Client: My target is a carboxypeptidase-like protein from Hoylesella shahii: MLLAGLFLVIGTALADDRFSGVVTASDTGEPIVGATVKVVGTTLGTVTDLDGKFFIDAPDGAKLEISYVGMTSKTLKAAKQMNIKLEPNSKVLEEVGVMGYGNFIEYGC

My starting binder is a nanobody: QVQLQESGGGLVQAGGSLRLSCAASGRDFRIYIMGWYRQAPGKEREFVATINIIGNTYYADSVKGRFTISRDNAKNTVYLQMNSLKPEDTAVYYCAADRQYNLYNPGDEKYYKYWGQGTQVTVSS

Folding the sequences together gives this model.
Amino acid sequence: MLLAGLFLVIGTALADDRFSGVVTASDTGEPIVGATVKVVGTTLGTVTDLDGKFFIDAPDGAKLEISYVGMTSKTLKAAKQMNIKLEPNSKVLEEVGVMGYGNFIEYGC
Amino acid sequence: QVQLQESGGGLVQAGGSLRLSCAASGRDFRIYIMGWYRQAPGKEREFVATINIIGNTYYADSVKGRFTISRDNAKNTVYLQMNSLKPEDTAVYYCAADRQYNLYNPGDEKYYKYWGQGTQVTVSS
């Protein structure tokens, strides 16, 4: 809690998140809205906006897992201005169905 | 960075309604996940509600069905509509924001970096 809010207001008044990107569907080129962007090994994440864009703060060297229902997830090293294309994968259970497997449901996810 | 200011608090009788506002200034409001927390005297601050950048919401069990969080990106404002208020809802209400949150517990306050100063809500019996 102490670390979460106060000291991180450092030079971020200059307003750059350390990492960002855009997520698109490889087959259509369309932005993917609401894709989950997770910092691997943590509970931290965000979702892509209406333009498929995300902004996230994570430790240097962190990896991001990008996922969306019906798409094959990708894990890659966090970078600034990433361009991430997800490919359809009907063989993988939808993220909603995986919700019963991965079970952050214990918390109401 | 973003700066937050709550308003709309006051005294209300049990069963009544009140609408809180949180005005955001600074960088692009659209990319912030917004939340409401509250702290009653002598108690730890507790989660009330959150809304992410695409409008998905999550509520504490104690307020489900009575409170509604919403956002207006054109006005850089997040709202908390509080209905059927109870004396137990008496607290200072805080607006919080960040670009990220705990995916398994959206109410986990440690990931919210920016906080307002709070607005008092008092519900009389």

Where do they meet?

Consultant: Mainly along target Thr43 to Asp49. The binder's CDR3 pairs backbones with this stretch and reaches target Lys38 and Asp57, while CDR2 rests against target Val47 and Asp49. Numbering is sequential along each chain, not an antibody scheme. All structures and binding effects here are computed, not measured, and may be mistaken.

Client: Is Ile53→Glu with Ile54→Met, in CDR2, deleterious to binding?

Consultant: Yes, it is predicted to be, so the starting design stays. Both isoleucines touch target Asp49, and neither replacement does. Glu53 hydrogen-bonds to target Thr46, and Met54 moves to target Val33 and Gly34. Binder Arg30 gains salt bridges, but binder Asn102 loses its hydrogen bond to target Thr43. An acid may be unwelcome near Asp49, though either substitution could be responsible.

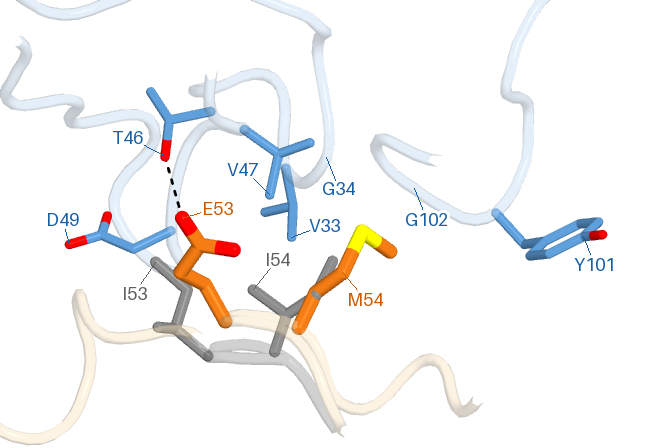
Ile53→Glu and Ile54→Met near target Val33, Thr46 and Asp49, with old side chains gray, new ones orange and target residues blue. Dashes in these pictures mark polar contacts in a single prediction; a bond that most other predictions lack is treated as absent in the text.

Client: How does Asn52→Asp, Ile53→Val and Gln100→Gly rank against the start?

Consultant: The mutant is predicted to bind more strongly and becomes the best design so far. The two CDR2 positions keep their partners. In CDR3, Gly100 gives up glutamine's packing and its hydrogen bond to the target Asp57 backbone. The pose shifts, settling binder Tyr101 against target Gly45 and letting binder Tyr111 hydrogen-bond to target Thr43. Removing a side chain may help the loop seat, but glycine's effect isn't isolated.

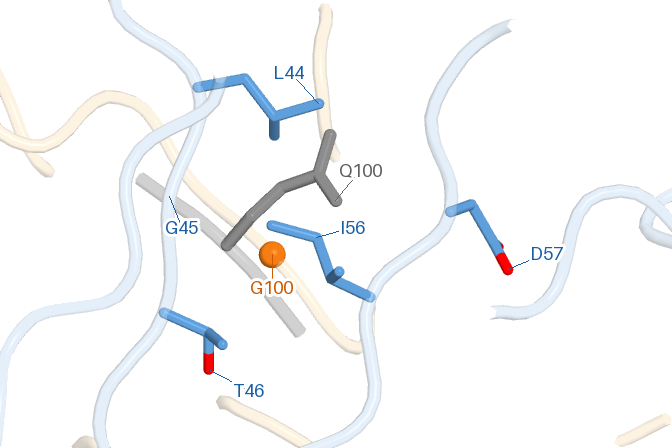
Gln100→Gly beside target Leu44, Gly45 and Asp57.

Client: Sort Asn102→Leu in CDR3: stronger binder, weaker binder or no change?

Consultant: A far weaker binder, by prediction. Asn102 lies against target Thr43, whereas the mutant has no reliable placement on the target. A small polar amide may suit that threonine better than a hydrocarbon does.

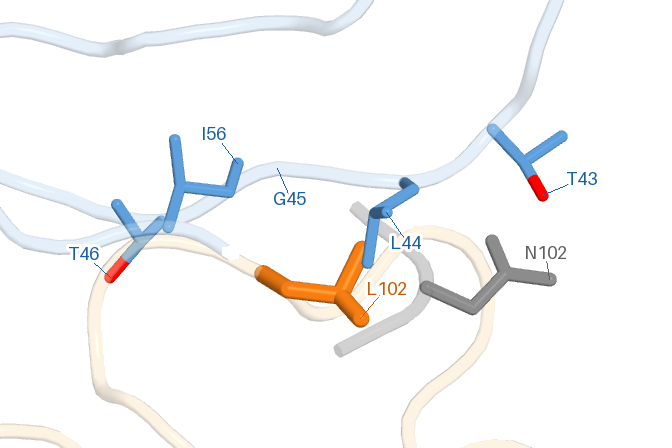
Asn102→Leu, overlaid on the earlier pose, near target Thr43 and Leu44.

Client: Could Leu103→Asp, next door, boost affinity?

Consultant: No, predicted binding drops sharply. Leu103 nestles among target Thr36, Lys38, Leu44 and Gly45, and its backbone hydrogen-bonds to that of target Thr43. With aspartate, no convincing complex emerges. Burying a charge probably costs more than the nearby lysine can repay.

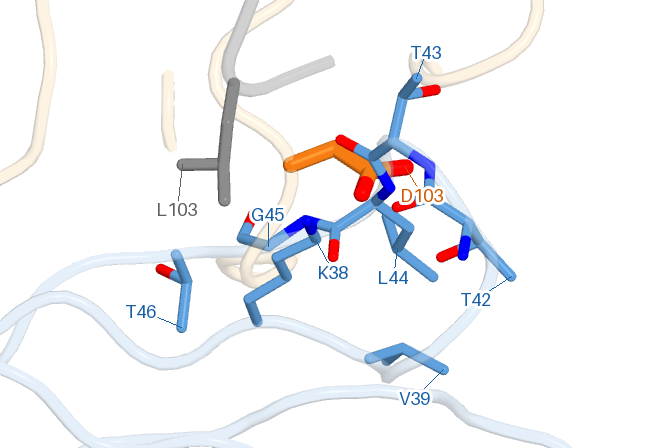
Leu103→Asp, overlaid on the earlier pose, near target Lys38, Thr43 and Leu44.

Client: Does combining Ile31→Arg, Gly100→Thr and Glu109→Asp enhance binding?

Consultant: No, it reduces predicted binding. CDR1 position 31 still touches target Phe55, and CDR3 position 109 has no lasting contact either way. Thr100 presses on target Leu44 and Gly45 and restores the bond to the target Asp57 backbone, but binder Tyr111 loses its bond to target Thr43. That may be a poor exchange.

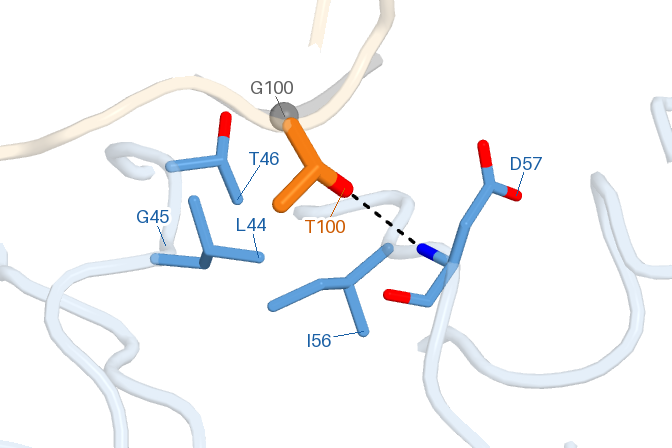
Gly100→Thr beside target Leu44, Gly45 and Asp57.

Client: Would Ile54→Gln with Asn102→Ser bind any differently from the best design so far?

Consultant: Yes, it is expected to bind far more weakly. Ile54 normally meets target Asp49 and Asn102 meets target Thr43, but this mutant's position is uncertain. With two loops altered together, I can't divide the blame.

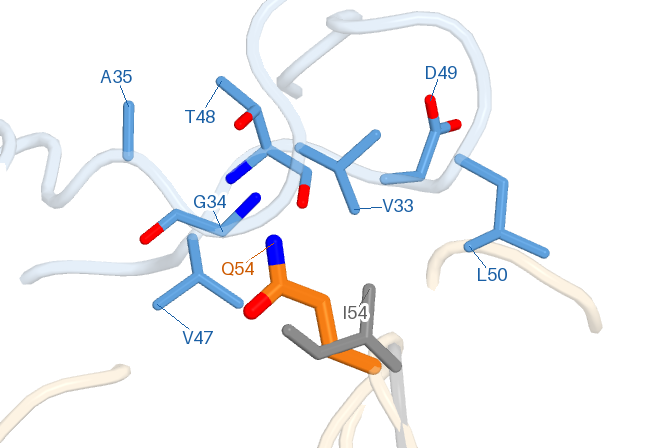
Ile54→Gln, overlaid on the earlier pose, near target Val33, Asp49 and Leu50.

Client: Is Gly100→Tyr with Leu103→Phe deleterious?

Consultant: Yes, severely so in the prediction, and no dependable pose remains. Gly100 only grazes the target, while Leu103 fits between target Thr36 and Leu44. Either aromatic ring might crowd CDR3 out of its backbone pairing.

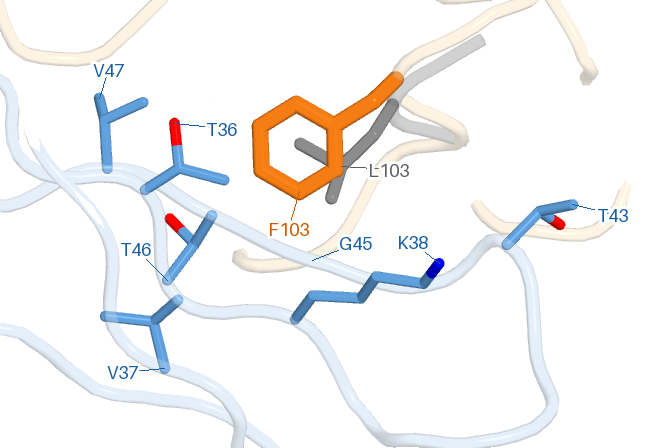
Leu103→Phe, overlaid on the earlier pose, near target Thr36, Lys38 and Gly45.

Client: Which binds more strongly, Ile54→Tyr or the best design so far?

Consultant: The best design so far, by a wide predicted margin. Ile54 leans on target Asp49, while the tyrosine mutant cannot be placed with confidence. The ring may fit poorly, but there are no new contacts to confirm that.

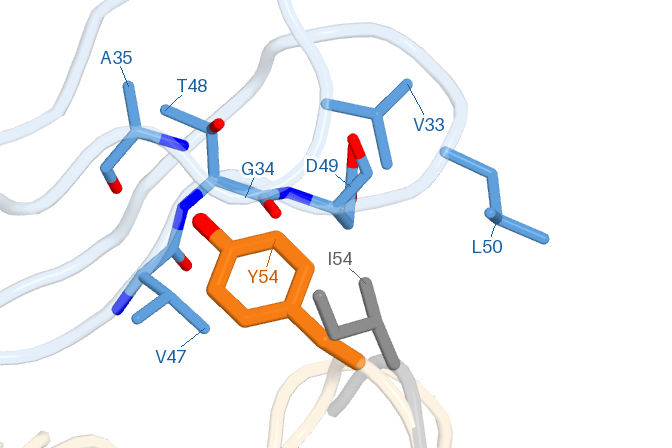
Ile54→Tyr, overlaid on the earlier pose, near target Val33, Asp49 and Leu50.

Client: Where does Tyr101→Phe, Leu103→Asp and Tyr114→His fall: stronger, weaker or unchanged?

Consultant: Far weaker, as modelled, with no trustworthy pose. In CDR3, Tyr101 pairs backbones with target Gly45, which phenylalanine could also do, and Tyr114 only brushes target Gly11 and Ala15. Leu103→Asp causes such a loss alone, so this says little about the other two.

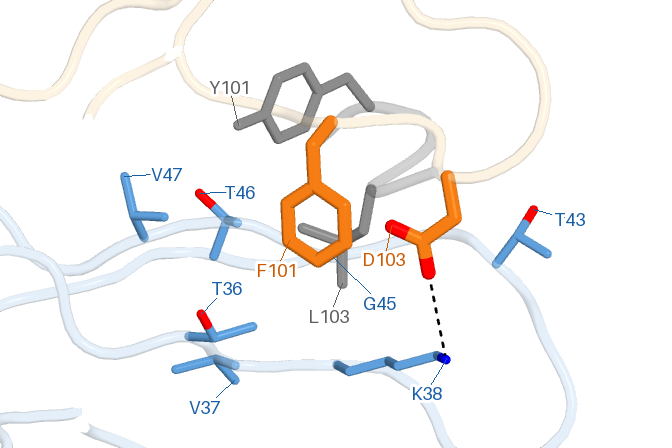
Tyr101→Phe and Leu103→Asp near target Thr36, Lys38 and Gly45.

Client: Could Asn102→Thr with Leu103→Val strengthen binding?

Consultant: No, it is expected to reduce binding greatly. The original pair covers target Thr43 and its neighbours, whereas the mutant finds no clear position. Valine is still hydrophobic, but both replacements branch close to the backbone, which might distort the loop or shorten its reach.

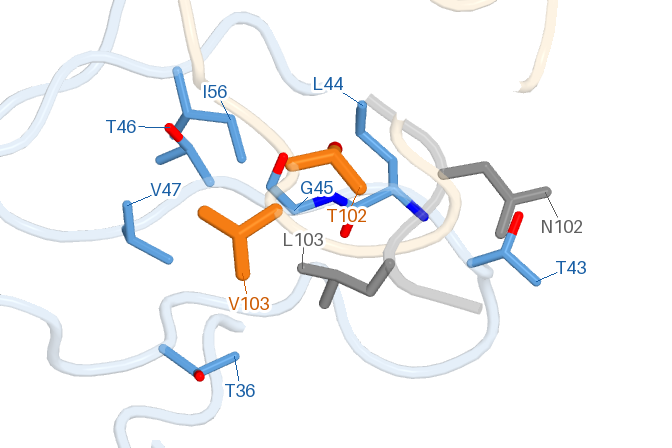
Asn102→Thr and Leu103→Val, overlaid on the earlier pose, near target Thr36, Thr43 and Leu44.

Client: Does Ile31→Arg alone enhance binding?

Consultant: Yes, it enhances predicted binding and is carried forward. Arg31 keeps isoleucine's contact with target Phe55 and adds a salt bridge to target Asp49, apparently outweighing the like charge of target Lys53. Arginine suits such a spot because its stem can pack while its tip pairs with an acid. Binder Ile54 also gains target Leu50. The earlier mutant containing Arg31 therefore probably suffers from its other substitutions, most plausibly Thr100.

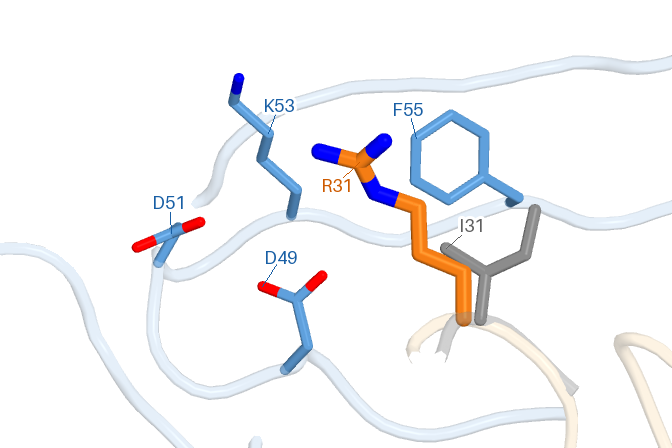
Ile31→Arg among target Asp49, Asp51, Lys53 and Phe55.

Client: Would Gly100→Tyr by itself make any difference?

Consultant: Yes, computed binding is much weaker. The ring reaches target Leu44, Ile56 and Asp57, yet packing is lost between binder Tyr101 and target Gly45, and between binder Tyr111 and target Thr43. Bulk here seems to gain contacts at the expense of the loop's fit.

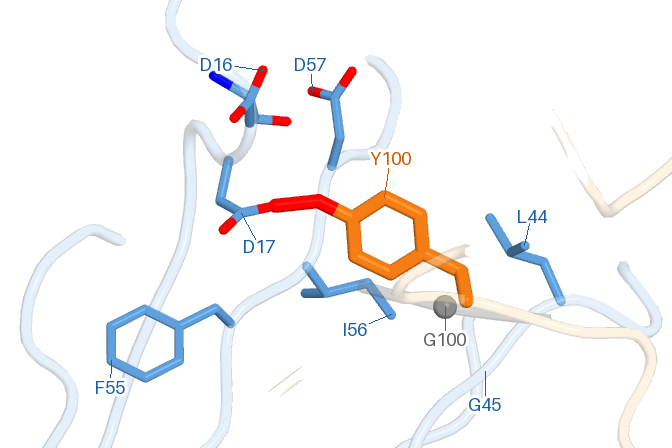
Gly100→Tyr beside target Leu44, Ile56 and Asp57.

Client: Is Ile33→Met in CDR1 deleterious?

Consultant: Yes, predicted binding falls. Ile33 just skims target Thr46, and methionine makes no persistent contact. Binder Arg99, Tyr101 and Tyr111 each lose some packing, so isoleucine may help indirectly by supporting CDR3.

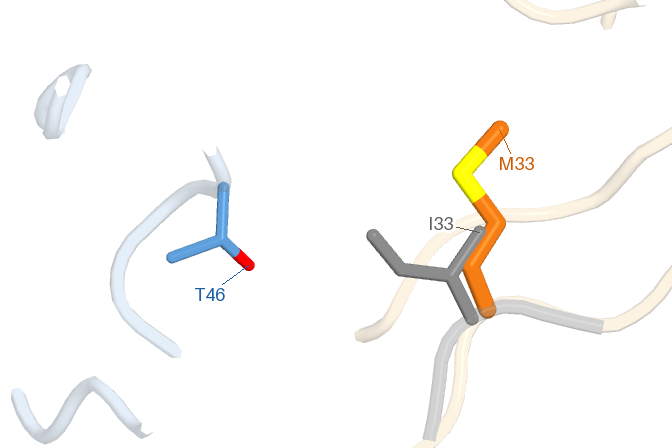
Ile33→Met near target Thr46.

Client: Rank Tyr111→Glu, in CDR3, against the best design so far.

Consultant: The mutant is predicted to be far weaker. Tyr111 hydrogen-bonds to target Thr43 and lies across it and target Leu44, while glutamate hardly reaches either. Binder Asn102 regains its bond to Thr43, which apparently cannot replace a ring offering both a broad face and a hydroxyl.

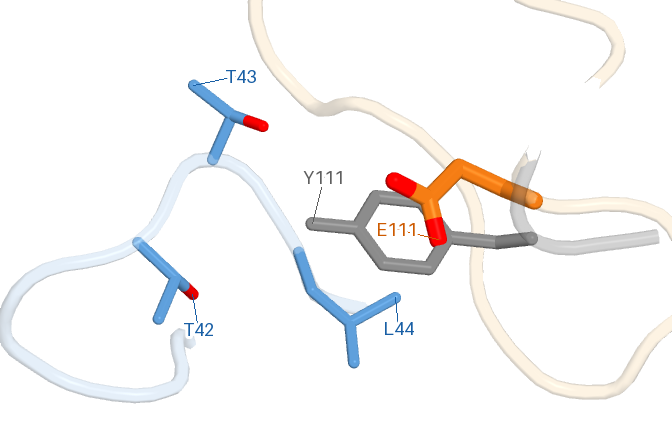
Tyr111→Glu beside target Thr42, Thr43 and Leu44.

Client: Is Leu103→Asn a stronger binder, a weaker one or no change?

Consultant: Much weaker, by prediction. Leucine's fit against target Lys38 and Leu44 gives way to an ill-defined complex. Asparagine is neutral, so charge alone can't explain the aspartate result. Both probably lack the nonpolar surface this spot needs.

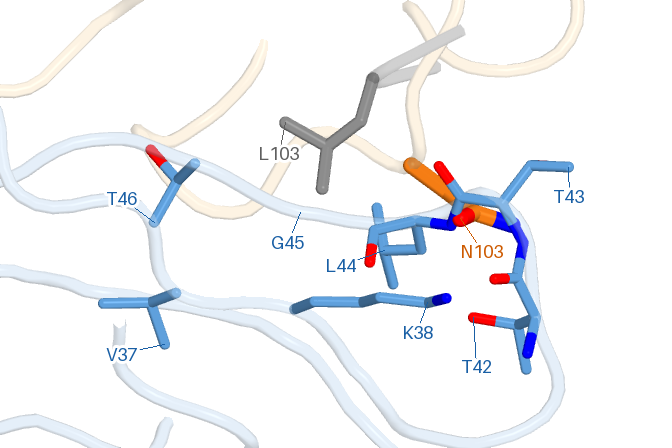
Leu103→Asn, overlaid on the earlier pose, near target Lys38, Thr43 and Leu44.

Client: Could Ile54→Leu, Asp98→Gly and Gly100→Leu boost affinity?

Consultant: No, modelled binding falls steeply. Leu54 adds target Val47 and Thr48, Leu100 meets target Leu44, Gly45 and Ile56, and binder position 98 has no stable contact either way. However, binder Arg99 loses its backbone hydrogen bond to target Thr46, and binder Arg30 its salt bridge to target Asp51. The added packing may displace more useful polar contacts.

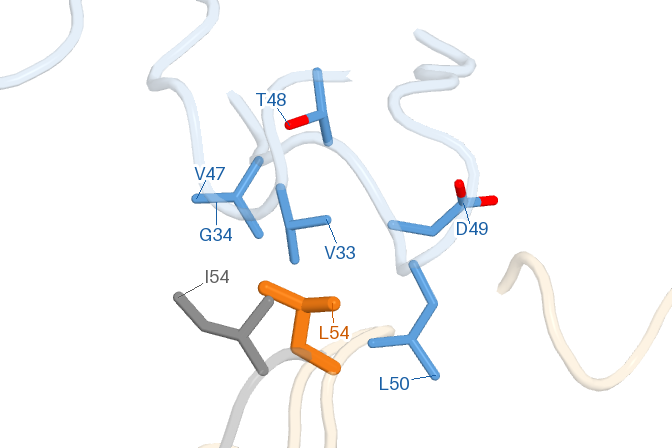
Ile54→Leu among target Val33, Val47, Asp49 and Leu50.

Client: Does Val53→Pro with Tyr104→Asp enhance binding?

Consultant: Yes, predicted binding improves, making this the best design so far. Pro53 touches target Val47 as well as Asp49. In CDR3, Asp104 keeps target Thr43 but loses tyrosine's packing and hydrogen bond with target Lys38. CDR1 gains packing, with binder Asp28 on target Phe55 and binder Arg31 on target Asp49 and Lys53. Proline may usefully stiffen CDR2, but neither substitution can take sole credit.

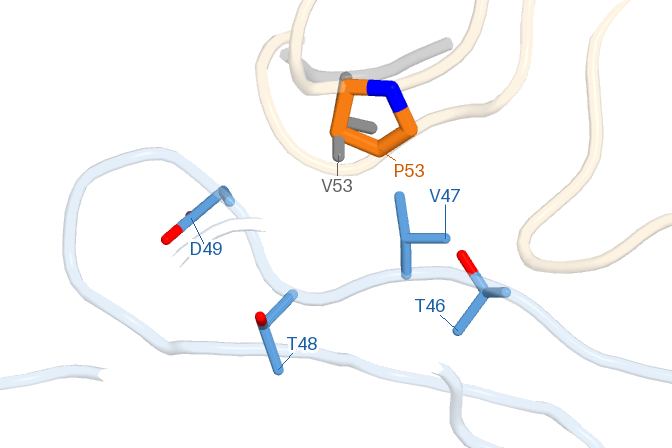
Val53→Pro beside target Val47 and Asp49.

Client: Would Ile33→Met, Gly100→Leu and Asp104→Tyr bind any differently?

Consultant: Yes, far more weakly in the prediction. Met33 loses a faint touch on target Thr46, and Tyr104 doesn't recover target Lys38. Leu100 extends to target Ile56 and Asp57, while binder Arg31, Tyr32 and Asp52 lose target Phe54, Phe55 and Val47, respectively. Filling position 100 may again disturb the fit elsewhere.

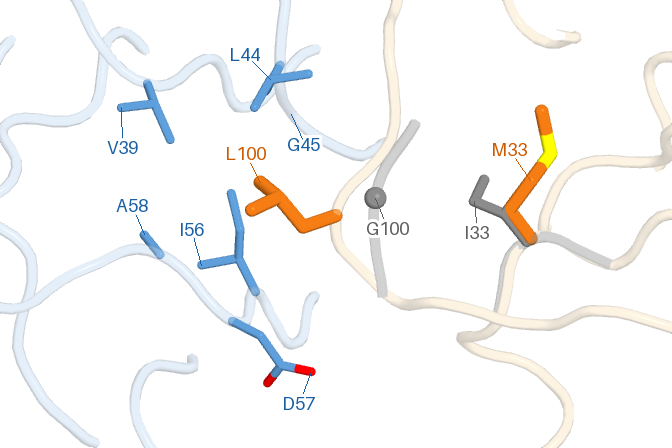
Gly100→Leu and Ile33→Met, with the old binder overlaid on the new pose and target Leu44, Ile56 and Asp57 drawn.

Client: Is Pro53→Val with Gly100→Leu deleterious?

Consultant: Yes, the predicted loss is large. Val53 retains target Val47 and Asp49, and Leu100 contacts target Gly45, Ile56 and Asp57. Yet binder Asp28 and Arg31 lose their recently gained packing. That could reflect losing proline, adding leucine or both.

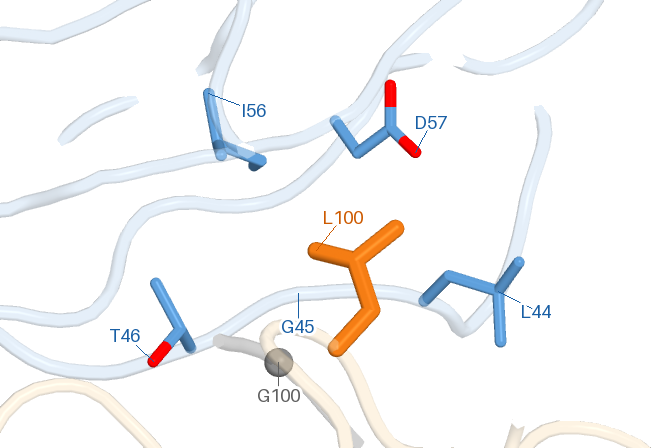
Gly100→Leu beside target Gly45, Ile56 and Asp57.

Client: Which design is best overall?

Consultant: The one carrying Ile31→Arg, Asn52→Asp, Ile53→Pro, Gln100→Gly and Tyr104→Asp. It is predicted to bind far better than the start, with a confidently modelled interface. Its sequence is: QVQLQESGGGLVQAGGSLRLSCAASGRDFRRYIMGWYRQAPGKEREFVATIDPIGNTYYADSVKGRFTISRDNAKNTVYLQMNSLKPEDTAVYYCAADRGYNLDNPGDEKYYKYWGQGTQVTVSS

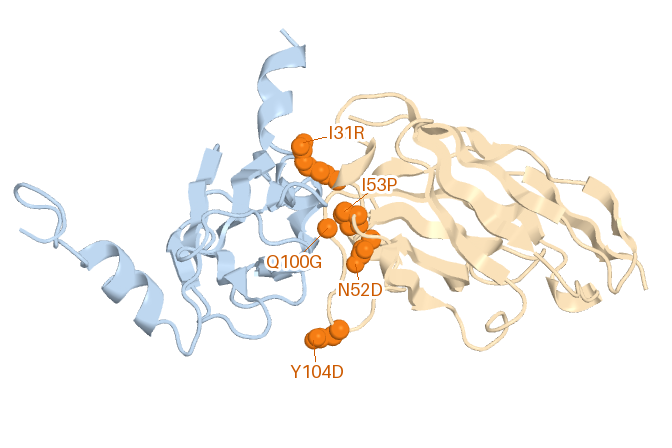
The whole final complex, with the target pale blue, the binder pale orange and side chains that differ from the start as orange spheres.

Client: So what does this target want from a binder?

Consultant: The predictions favor a CDR3 whose residues 101 and 103 pair backbones with target Gly45 and Thr43. Around that pairing, they prefer glycine at binder position 100, asparagine at 102, nonpolar leucine at 103 and tyrosine at 111. Binder Arg99 and Lys113 supply positive charges for target Asp57.

In CDR1, they favor arginines at 30 and 31 facing the acidic patch of target Asp49 and Asp51, with isoleucine retained at 33. In CDR2, they favor a compact nonpolar residue at 53 and isoleucine at 54. Binder Asp52, Pro53, Gly100 and Asp104 all arrive in combinations, so their individual benefits are less certain.

Avoid polar replacements at binder position 103, leucine at 102, tyrosine at 54, glutamate at 111 and bulk at 100. Side chains added at 100 make contacts of their own, but they repeatedly come with lost contacts elsewhere and weaker predicted binding.